Designing a nanobody against an archaeal helix-turn-helix protein

The site on this target, an HTH hxlR-type domain-containing protein from a Thermoprotei archaeon, poses a mixed chemical problem. Its strands expose greasy valine, leucine and phenylalanine side chains, with acidic and basic residues close by. A binder has to cover the nonpolar surface while leaving those charges with either water or a suitable partner.

The target sequence is: MKREFWRALRVAEPFTASYIYEILLEISKGPKRFVDLKEACPNEKTRSKRLKELLRKQLIKAVVLEDPFNRPRIFYVLTEKGDRVLSALRKLREVCVEKG

The starting binder, a 125-residue nanobody, is: QVQLVESGGGSVQAGGSLRLSCAASGSVSSIAYMGWFRQAPGKEREGVAALYVGDGETYYADSVKGRFTVSLDNAKNTVYLQMNSLKPEDTALYYCAARTIYLDYSGDVIPEYYWGQGTQVTVSA

A model of the two together, with the target as the first chain:
């Protein structure tokens, strides 16, 4: 029983890894460039790693848009799956903050 | 919906300076880029200067680099264009522009463009 509970928590670990919630929350506010996520995840190496994980899990997707001088820029956007995962993480966080 | 209101245009002798202002209102949180375009009589509208709101990265046309400076006051949602060392070739109608970027219901990323009515800059020899 306790081992099943802890295994369930570990299955959720990819979605509860450090900075995942903060990154998803920022992207949910609209399309974001890598630089826009600095406050959510300040370390660029970690930020890059988390974005790759989110892309691989299809929680976000990358879209190319031209800047005002026609140079390509990558924006990250939330997928439907990403939105559902964010909603679940938000509910989990609210329960954990609300004691008892 | 974004509304843009420009000010600061006018006439100046070559070598002079002007500062344009553009205040944004409405759904300003969705603005990704703000900037300035210009159009001289008989010519196509061209980009002059712009900035990315997220980090303040700036973009300049080659013809204005070193002379013009674009900046943003986030608290006032106002973009400025400081124009120094003006030349007769800078004479044009200057437009403030904003580009919003959002995700639609189909999952497509949609840019939208908003324009001010323009402010005239005239540089005499």
């Amino acid at each position: 029983m306790k081992r099943e509970f802890w295994r369930a928590l570990r299955v959720a670990e990819p979605f509860t890894a450090s900075y995942i919630y903060e990154i998803l929350l920022e992207i949910s506010k609209g399309p974001k460039r890598f630089v826009d996520l600095k406050e959510a995840c300040p370390n660029e190496k970690t930020r890059s790693k988390r974005l790759k994980e989110l892309l691989r899990k299809q929680l976000i997707k990358a879209v190319v848009l031209e800047d005002p001088f026609n140079r390509p820029r990558i924006f990250y956007v939330l997928t439907e799956k990403g939105d559902r995962v964010l909603s679940a993480l938000r509910k989990l966080r609210e329960v954990c903050v609300e004691k008892g | 919906q974004v509304q843009l209101v420009e000010s600061g245009g006018g006439s100046v002798q070559a070598g002079g300076s002007l500062r344009l202002s553009c205040a944004a209102s409405g759904s300003v949180s969705s603005i990704a880029y703000m900037g300035w375009f210009r159009q001289a009589p008989g010519k196509e509208r061209e980009g002059v200067a712009a900035l990315y709101v997220g980090d303040g990265e700036t973009y300049y046309a080659d013809s204005v680099k070193g002379r013009f400076t674009v900046s943003l006051d986030n608290a006032k949602n106002t973009v400025y264009l400081q124009m120094n060392s003006l030349k007769p070739e800078d004479t044009a109608l200057y437009y403030c522009a904003a580009r919003t970027i959002y995700l639609d219901y189909s999952g497509d990323v949609i840019p939208e463009y908003y324009w001010g009515q323009g402010t005239q800059v005239t540089v005499s020899a």

Residues are numbered sequentially along each chain, not by an antibody scheme. All structures and binding outcomes here are computed predictions, not measurements. Each round makes one or more replacements in the binder and compares the result with the parent sequence, meaning the best design up to that point.

1. Binder Tyr33, in CDR1, rests against target Asp67 and Pro68. Is Y33N predicted to compromise recognition of the target? Yes, severely, and the parent sequence stays. The variant cannot be placed on the target with confidence, so its contacts are unknown. A small amide probably cannot replace the broad face that an aromatic ring offers to a proline.

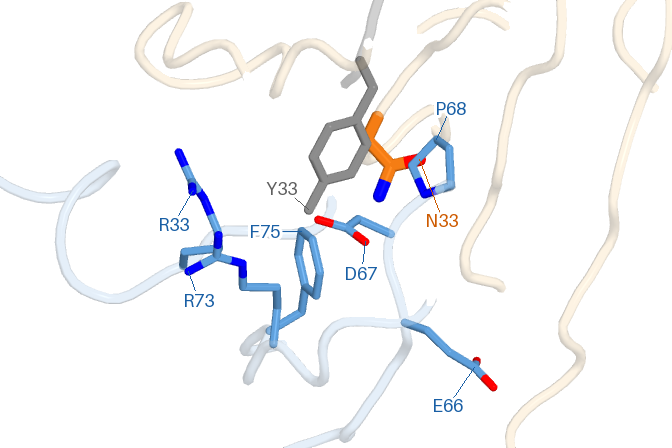
Y33N near target Asp67, Pro68 and Phe75, with the old side chain in gray, the new one in orange and target residues in blue. In every panel, a dashed line is a polar contact in that particular model; the description keeps to bonds found in a majority of the models.

2. Binder Val109, in CDR3, meets target Val63, Leu65 and Val77. Is it correct to say that the V109I variant outperforms the parent sequence in predicted binding? No, it underperforms and is dropped. No reliable binding position emerges. Isoleucine is just as greasy as valine, so the likely difficulty is fitting its extra carbon against these strands.

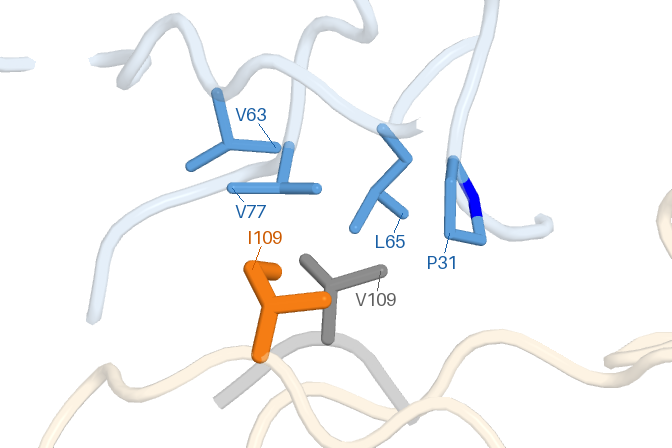
V109I with target Val63, Leu65 and Val77.

3. Binder Ala50, in CDR2, touches target Pro68. How does predicted binding shift, if at all, with A50D? It shifts downward, and alanine is kept. The modelled complex is too uncertain to show new contacts. A carboxylate pressed against proline would presumably give up water without gaining a polar partner.

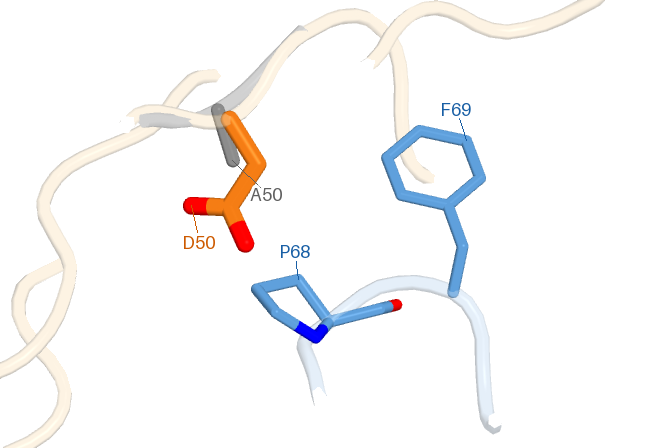
A50D near target Pro68 and Phe69, with the variant laid onto the earlier design's pose.

4. Binder Tyr52, in CDR2, lies against target Arg33, Asp36 and Phe75 and hydrogen-bonds to that aspartate. Does Y52S leave predicted binding intact? Yes, essentially untouched, though with no gain the parent sequence stays. Ser52 gives up the ring's contacts and hydrogen-bonds to target Arg33 instead. The new bond may offset the loss, and a ring appears dispensable here.

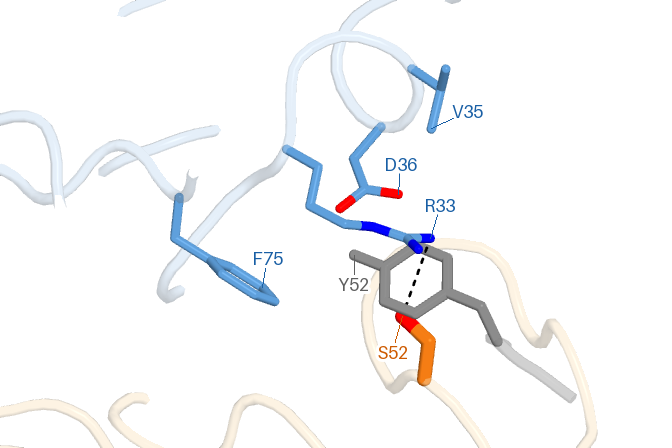
Y52S with target Arg33, Asp36 and Phe75.

5. Binder Arg99, in CDR3, donates a hydrogen bond to the backbone of target Glu66. Does R99N weaken predicted binding? Yes, it does, and arginine is retained. Asn99 leans on target Leu65 but makes no such bond, probably because it is too short to reach that backbone.

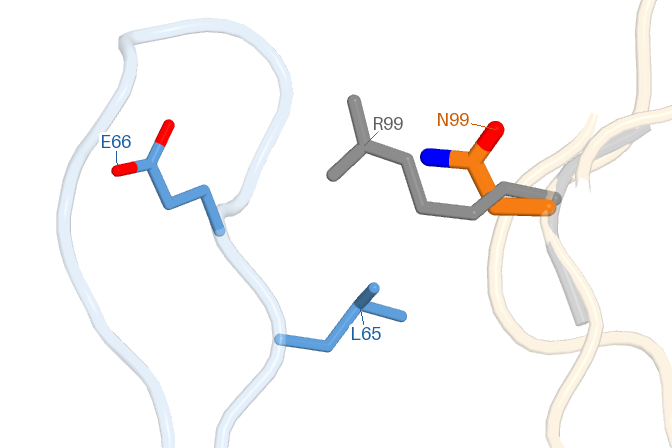
R99N with target Leu65 and Glu66, with the old binder laid onto the new pose.

6. Binder Gly54, in CDR2, only grazes target Asp36. Is G54V a favourable change for predicted binding? Yes, strongly favourable, and the variant becomes the parent sequence. Val54 sits against Asp36, on a target helix. The likely benefit is that a compact side chain fills space that glycine leaves empty, without bringing another charge to the aspartate.

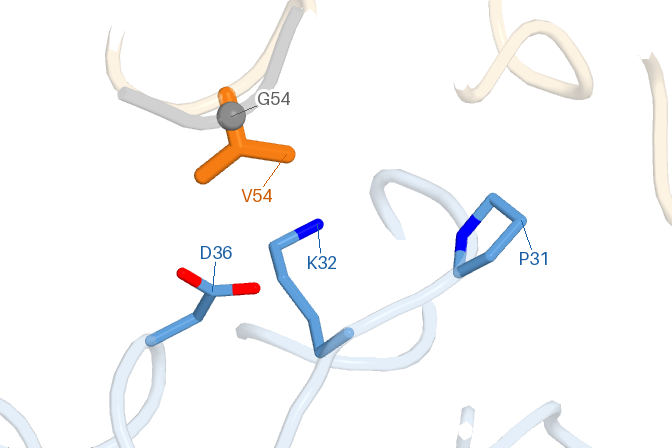
G54V with target Pro31, Lys32 and Asp36, with the old binder laid onto the new pose.

7. Binder Pro111, in CDR3, makes only glancing contact with target Leu65. Is P111K expected to compromise recognition? No, predicted recognition improves, and P111K joins G54V in the parent sequence. Lys111 lies along target Val63 and Leu65 and hydrogen-bonds to the backbone of Val64. Nearby, binder Leu103 picks up contact with target Lys61 while binder Val109 loses it. Lysine plausibly suits this strand because it offers both a hydrocarbon stretch and hydrogen-bond donors, which proline lacks.

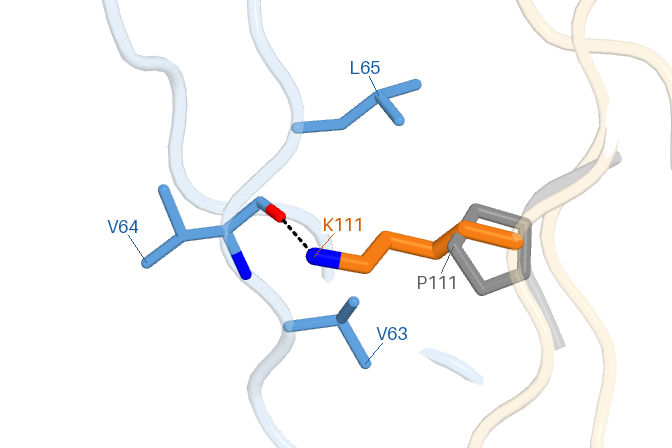
P111K with target Val63, Val64 and Leu65.

8. In CDR3, binder Ile101 nestles among target Pro31, Val63, Leu65, Phe75 and Val77, while binder Asp108 brushes target Lys61. Does the variant carrying I101W and D108W outperform the parent sequence in predicted binding? No, it underperforms by a wide margin and is discarded. Its position on the target is unresolved. Tryptophan may be too bulky for the closely surrounded position 101, but the two replacements cannot be judged separately.

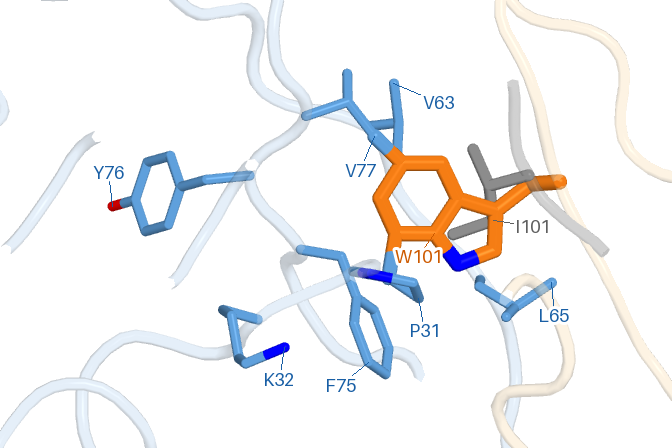
I101W with target Pro31, Val63, Leu65, Phe75 and Val77.

9. Binder Ser29, in CDR1, skims target Lys29, Gly30 and Pro31, and binder Tyr52 still meets target Arg33, Asp36 and Phe75. Which way, if any, does predicted binding shift with S29G and Y52W together? It shifts sharply downward, so neither is kept. Gly29 remains peripheral, whereas Trp52 trades target Arg33 and Asp36 for Asp67 and Arg73. Binder Tyr59 gains a hydrogen bond to target Arg73, but binder Tyr33 loses target Leu65, and both it and binder Ile101 lose target Phe75. Since serine is tolerated at 52, the larger ring may be disturbing its neighbours, although an effect of the glycine is not excluded.

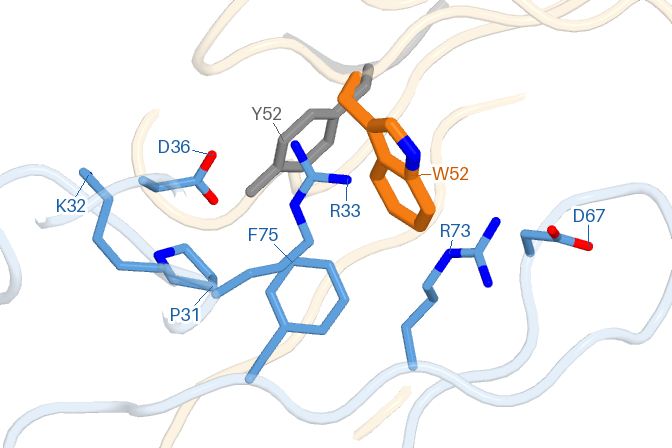
Y52W with target Arg33, Asp36, Asp67, Arg73 and Phe75.

10. Binder Tyr33 now covers target Leu65, Asp67, Pro68 and Phe75, and the backbone of binder Gly107, in CDR3, hydrogen-bonds to target Lys61. Do Y33R and G107S leave predicted binding intact? No, they impair it greatly and are dropped. Ser107 preserves the backbone bond, while Arg33 exchanges the ring's contacts for a hydrogen bond to the target Glu66 backbone. Binder Ala50 loses target Pro68, binder Tyr52 loses target Asp36, and binder Tyr52 and Tyr59 gain contact with target Arg73. Loss of the ring is the likelier cause, given round 1, but this pair does not isolate it.

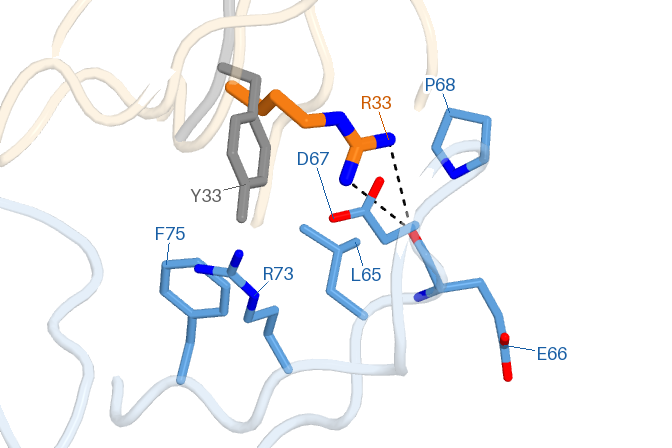
Y33R with target Leu65, Glu66, Asp67, Pro68 and Phe75.

11. Binder Asp55, in CDR2, forms a salt bridge with target Arg33, despite lying near the like charge of target Asp36. Is D55E predicted to weaken binding? Yes, and aspartate stays. Glu55 holds no lasting contact with the target, and new contacts from binder Ala32 to target Pro31 and binder Tyr59 to target Arg71 do not make up for it. The charge is unchanged, so the salt bridge seems to depend on the shorter side chain's geometry.

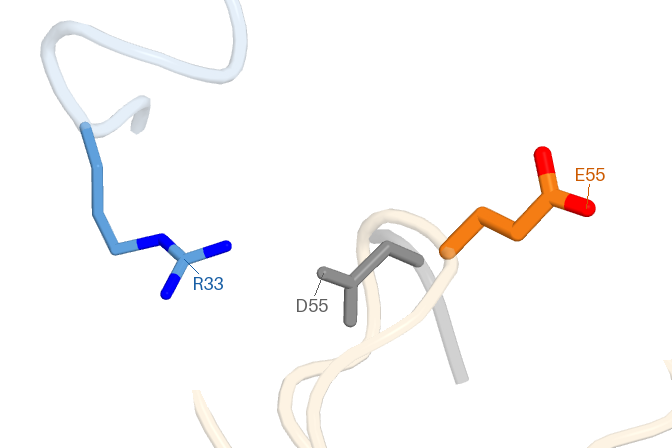
D55E with target Arg33.

12. Binder Ser106, in CDR3, has no consistent contact with the target. Is S106G a favourable change for predicted binding? It is neutral, neither favourable nor harmful, and is not adopted. Gly106 stays out of contact too, which suggests that this side chain contributes little to the interface.

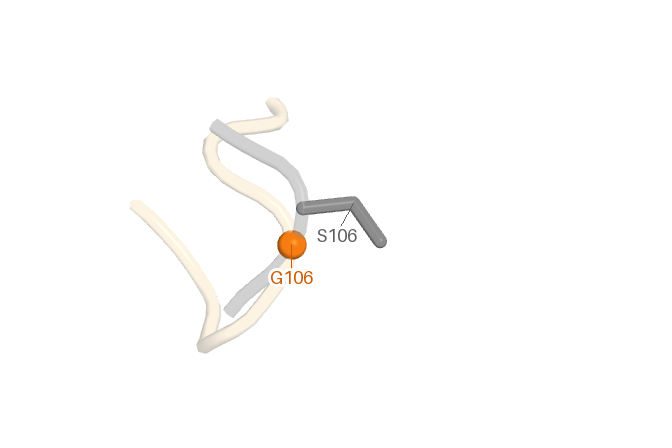
S106G, with no target residue close enough to be drawn.

13. Binder Tyr59, in CDR2, lies along target Asp67, Pro68 and Phe69, and binder Ile101 occupies the nonpolar patch around target Leu65. Are Y59W and I101T predicted to compromise recognition? Yes, severely, and the parent sequence stands. No dependable arrangement of the complex is found. A larger ring could crowd the target loop, or threonine's hydroxyl could be ill-suited to the greasy patch, and either or both may be responsible.

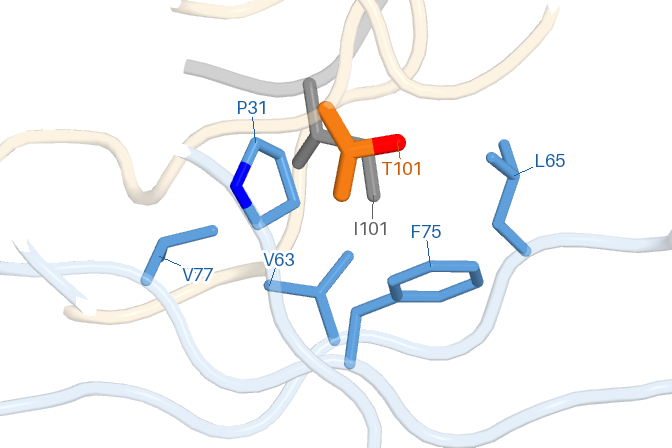
I101T among target Pro31, Val63, Leu65, Phe75 and Val77, with the variant laid onto the earlier design's pose.

14. Binder Ser30, in CDR1, just reaches target Pro31. Is it correct to say that S30A outperforms the parent sequence in predicted binding? No, performance is on par, and serine stays. Ala30 makes the same faint contact, so the hydroxyl apparently does little for the interface.

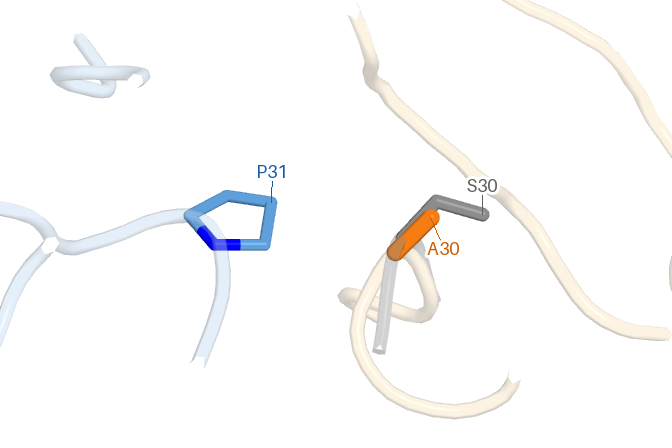
S30A with target Pro31.

15. In the present parent sequence, which carries G54V and P111K, binder Tyr33 spans target Leu65, Asp67, Pro68 and Phe75. How does predicted binding shift when Y33N is made in this setting? It shifts far downward, and tyrosine is retained. Asn33 only skirts target residues Leu65 to Pro68. Binder Phe37 and Ala50 gain contact with target Pro68 and Phe69 respectively, binder Tyr59 loses that proline, and binder Tyr52 moves its hydrogen bond from target Asp36 to Asp67. The ring at 33 therefore seems both to cover target surface and to keep neighbouring contacts in register.

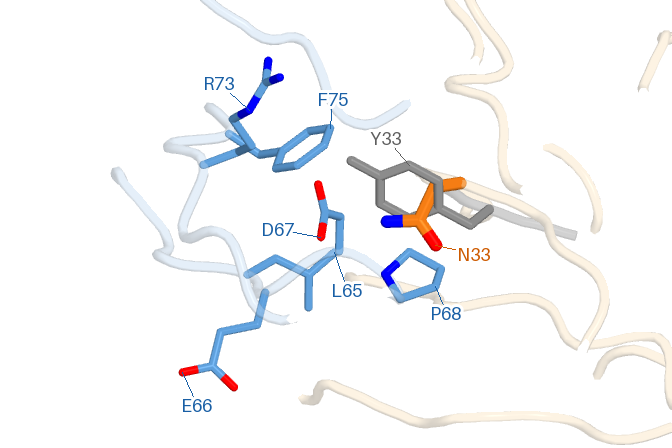
Y33N with target Leu65, Glu66, Asp67, Pro68 and Phe75.

16. Binder Ser29 lightly touches target Lys29, Gly30 and Pro31, and binder Val109 now rests on target Val63. Do S29Y and V109F leave predicted binding intact? No, they impair it, and neither is kept. Tyr29 stays at the margin. Phe109 spreads over target Lys61, Ala62, Val63 and Val77, but binder Ile101 loses target Phe75. As with V109I, extra bulk at 109 may unsettle CDR3 despite the wider contact, though S29Y could share the blame.

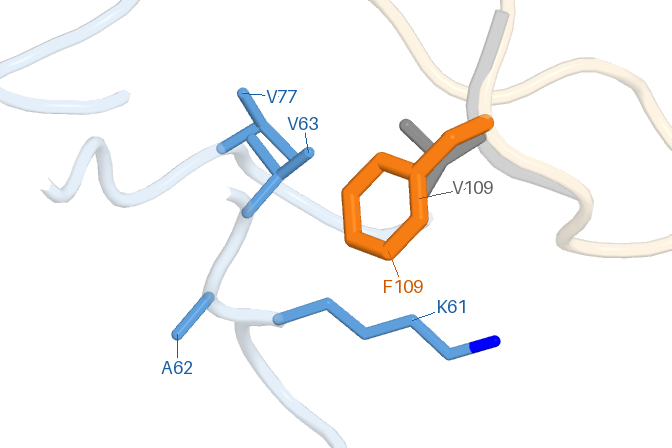
V109F with target Lys61, Ala62, Val63 and Val77.

17. Binder Ser29 sits at the rim, in slight contact with target Lys29, Gly30 and Pro31. Does S29A weaken predicted binding? No, binding looks unaffected, and the parent sequence is unchanged. Ala29 grazes the same residues, probably too loosely for the missing hydroxyl to matter.

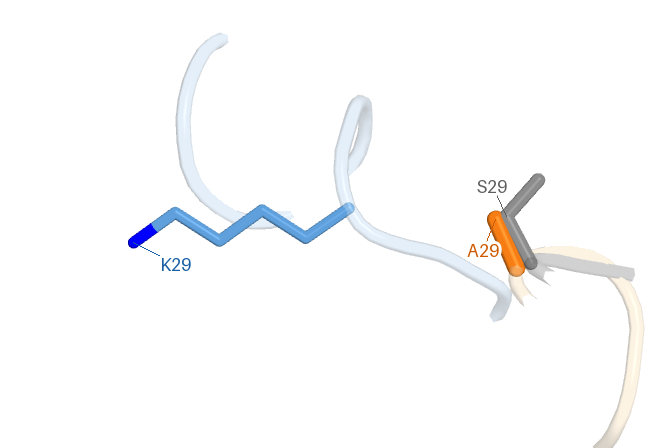
S29A with target Lys29.

18. Binder Ile101 contacts target Pro31, Val63, Leu65, Phe75 and Val77, while binder Asp108 is in marginal contact with target Lys61. Are I101V and D108A together favourable for predicted binding? Yes, favourable, and both enter the parent sequence. Val101 keeps all of those partners except Phe75, and Ala108 has no persistent target contact. Binder Val109 regains target Lys61, while binder Lys111 loses target Val63. A smaller, still nonpolar residue at 101 may let CDR3 settle, or removing the charge at 108 may help. The contacts do not explain the gain, and neither replacement can be credited alone.

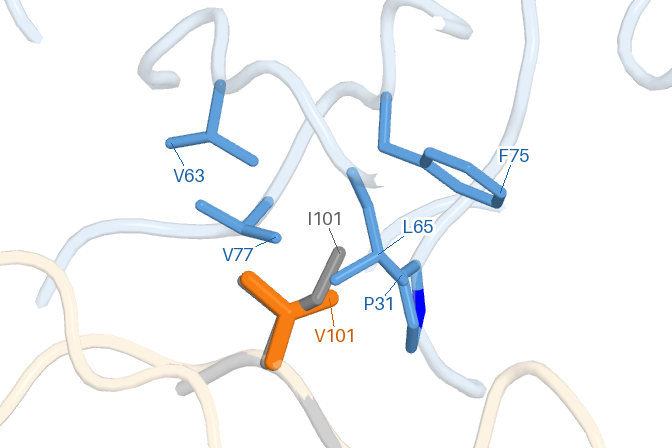
I101V with target Pro31, Val63, Leu65, Phe75 and Val77.

19. Binder Ser29 still hovers beside target Lys29, Gly30 and Pro31. Is S29E expected to compromise recognition? No, predicted recognition is unaffected, and serine is kept. Glu29 touches the same residues just as lightly and forms no salt bridge with the lysine. An opposite charge nearby seems to bring little at this edge of the interface.

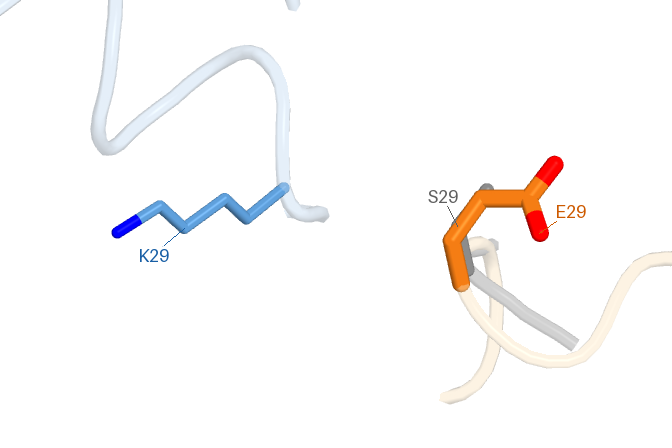
S29E with target Lys29.

The best design overall comes from round 18 and carries G54V, I101V, D108A and P111K. It is predicted to bind far better than the starting nanobody, and its interface is modelled with confidence.

Its sequence is: QVQLVESGGGSVQAGGSLRLSCAASGSVSSIAYMGWFRQAPGKEREGVAALYVVDGETYYADSVKGRFTVSLDNAKNTVYLQMNSLKPEDTALYYCAARTVYLDYSGAVIKEYYWGQGTQVTVSA

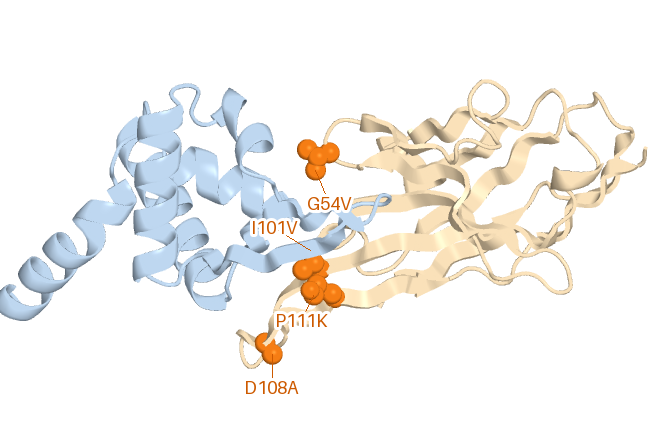
The whole final complex, with the target in pale blue, the binder in pale orange and the side chains that differ from the start as orange spheres.

For this target, the predictions favor an aromatic ring at binder position 33, covering target Leu65, Asp67, Pro68 and Phe75, with small nonpolar Ala50 and Tyr59 alongside on the Pro68 loop. Over the strand patch of target Val63, Leu65 and Val77, they favor modest aliphatic side chains, namely binder Val101, Leu103 and Val109. Valine at binder position 54, against target Lys32 and Asp36, gives the clearest predicted gain.

Among polar contacts, the predictions favor short acidic Asp55, which joins binder Glu57 in pairing with target Arg33, and binder Lys111, which bonds to the target Val64 backbone. The backbone of binder Gly107 holds target Lys61. Arginine is preferred to asparagine at binder position 99, although in the final model it lies against target Leu65 without its earlier hydrogen bond. Binder position 52 accepts tyrosine or serine, and the single replacements at 29, 30 and 106 change little.

The predictions argue against losing the ring at binder position 33, putting an acid at 50, lengthening the acid at 55 or enlarging 109. Tryptophan at 52, 59, 101 or 108 and threonine at 101 also call for caution, though each appears only in a paired replacement.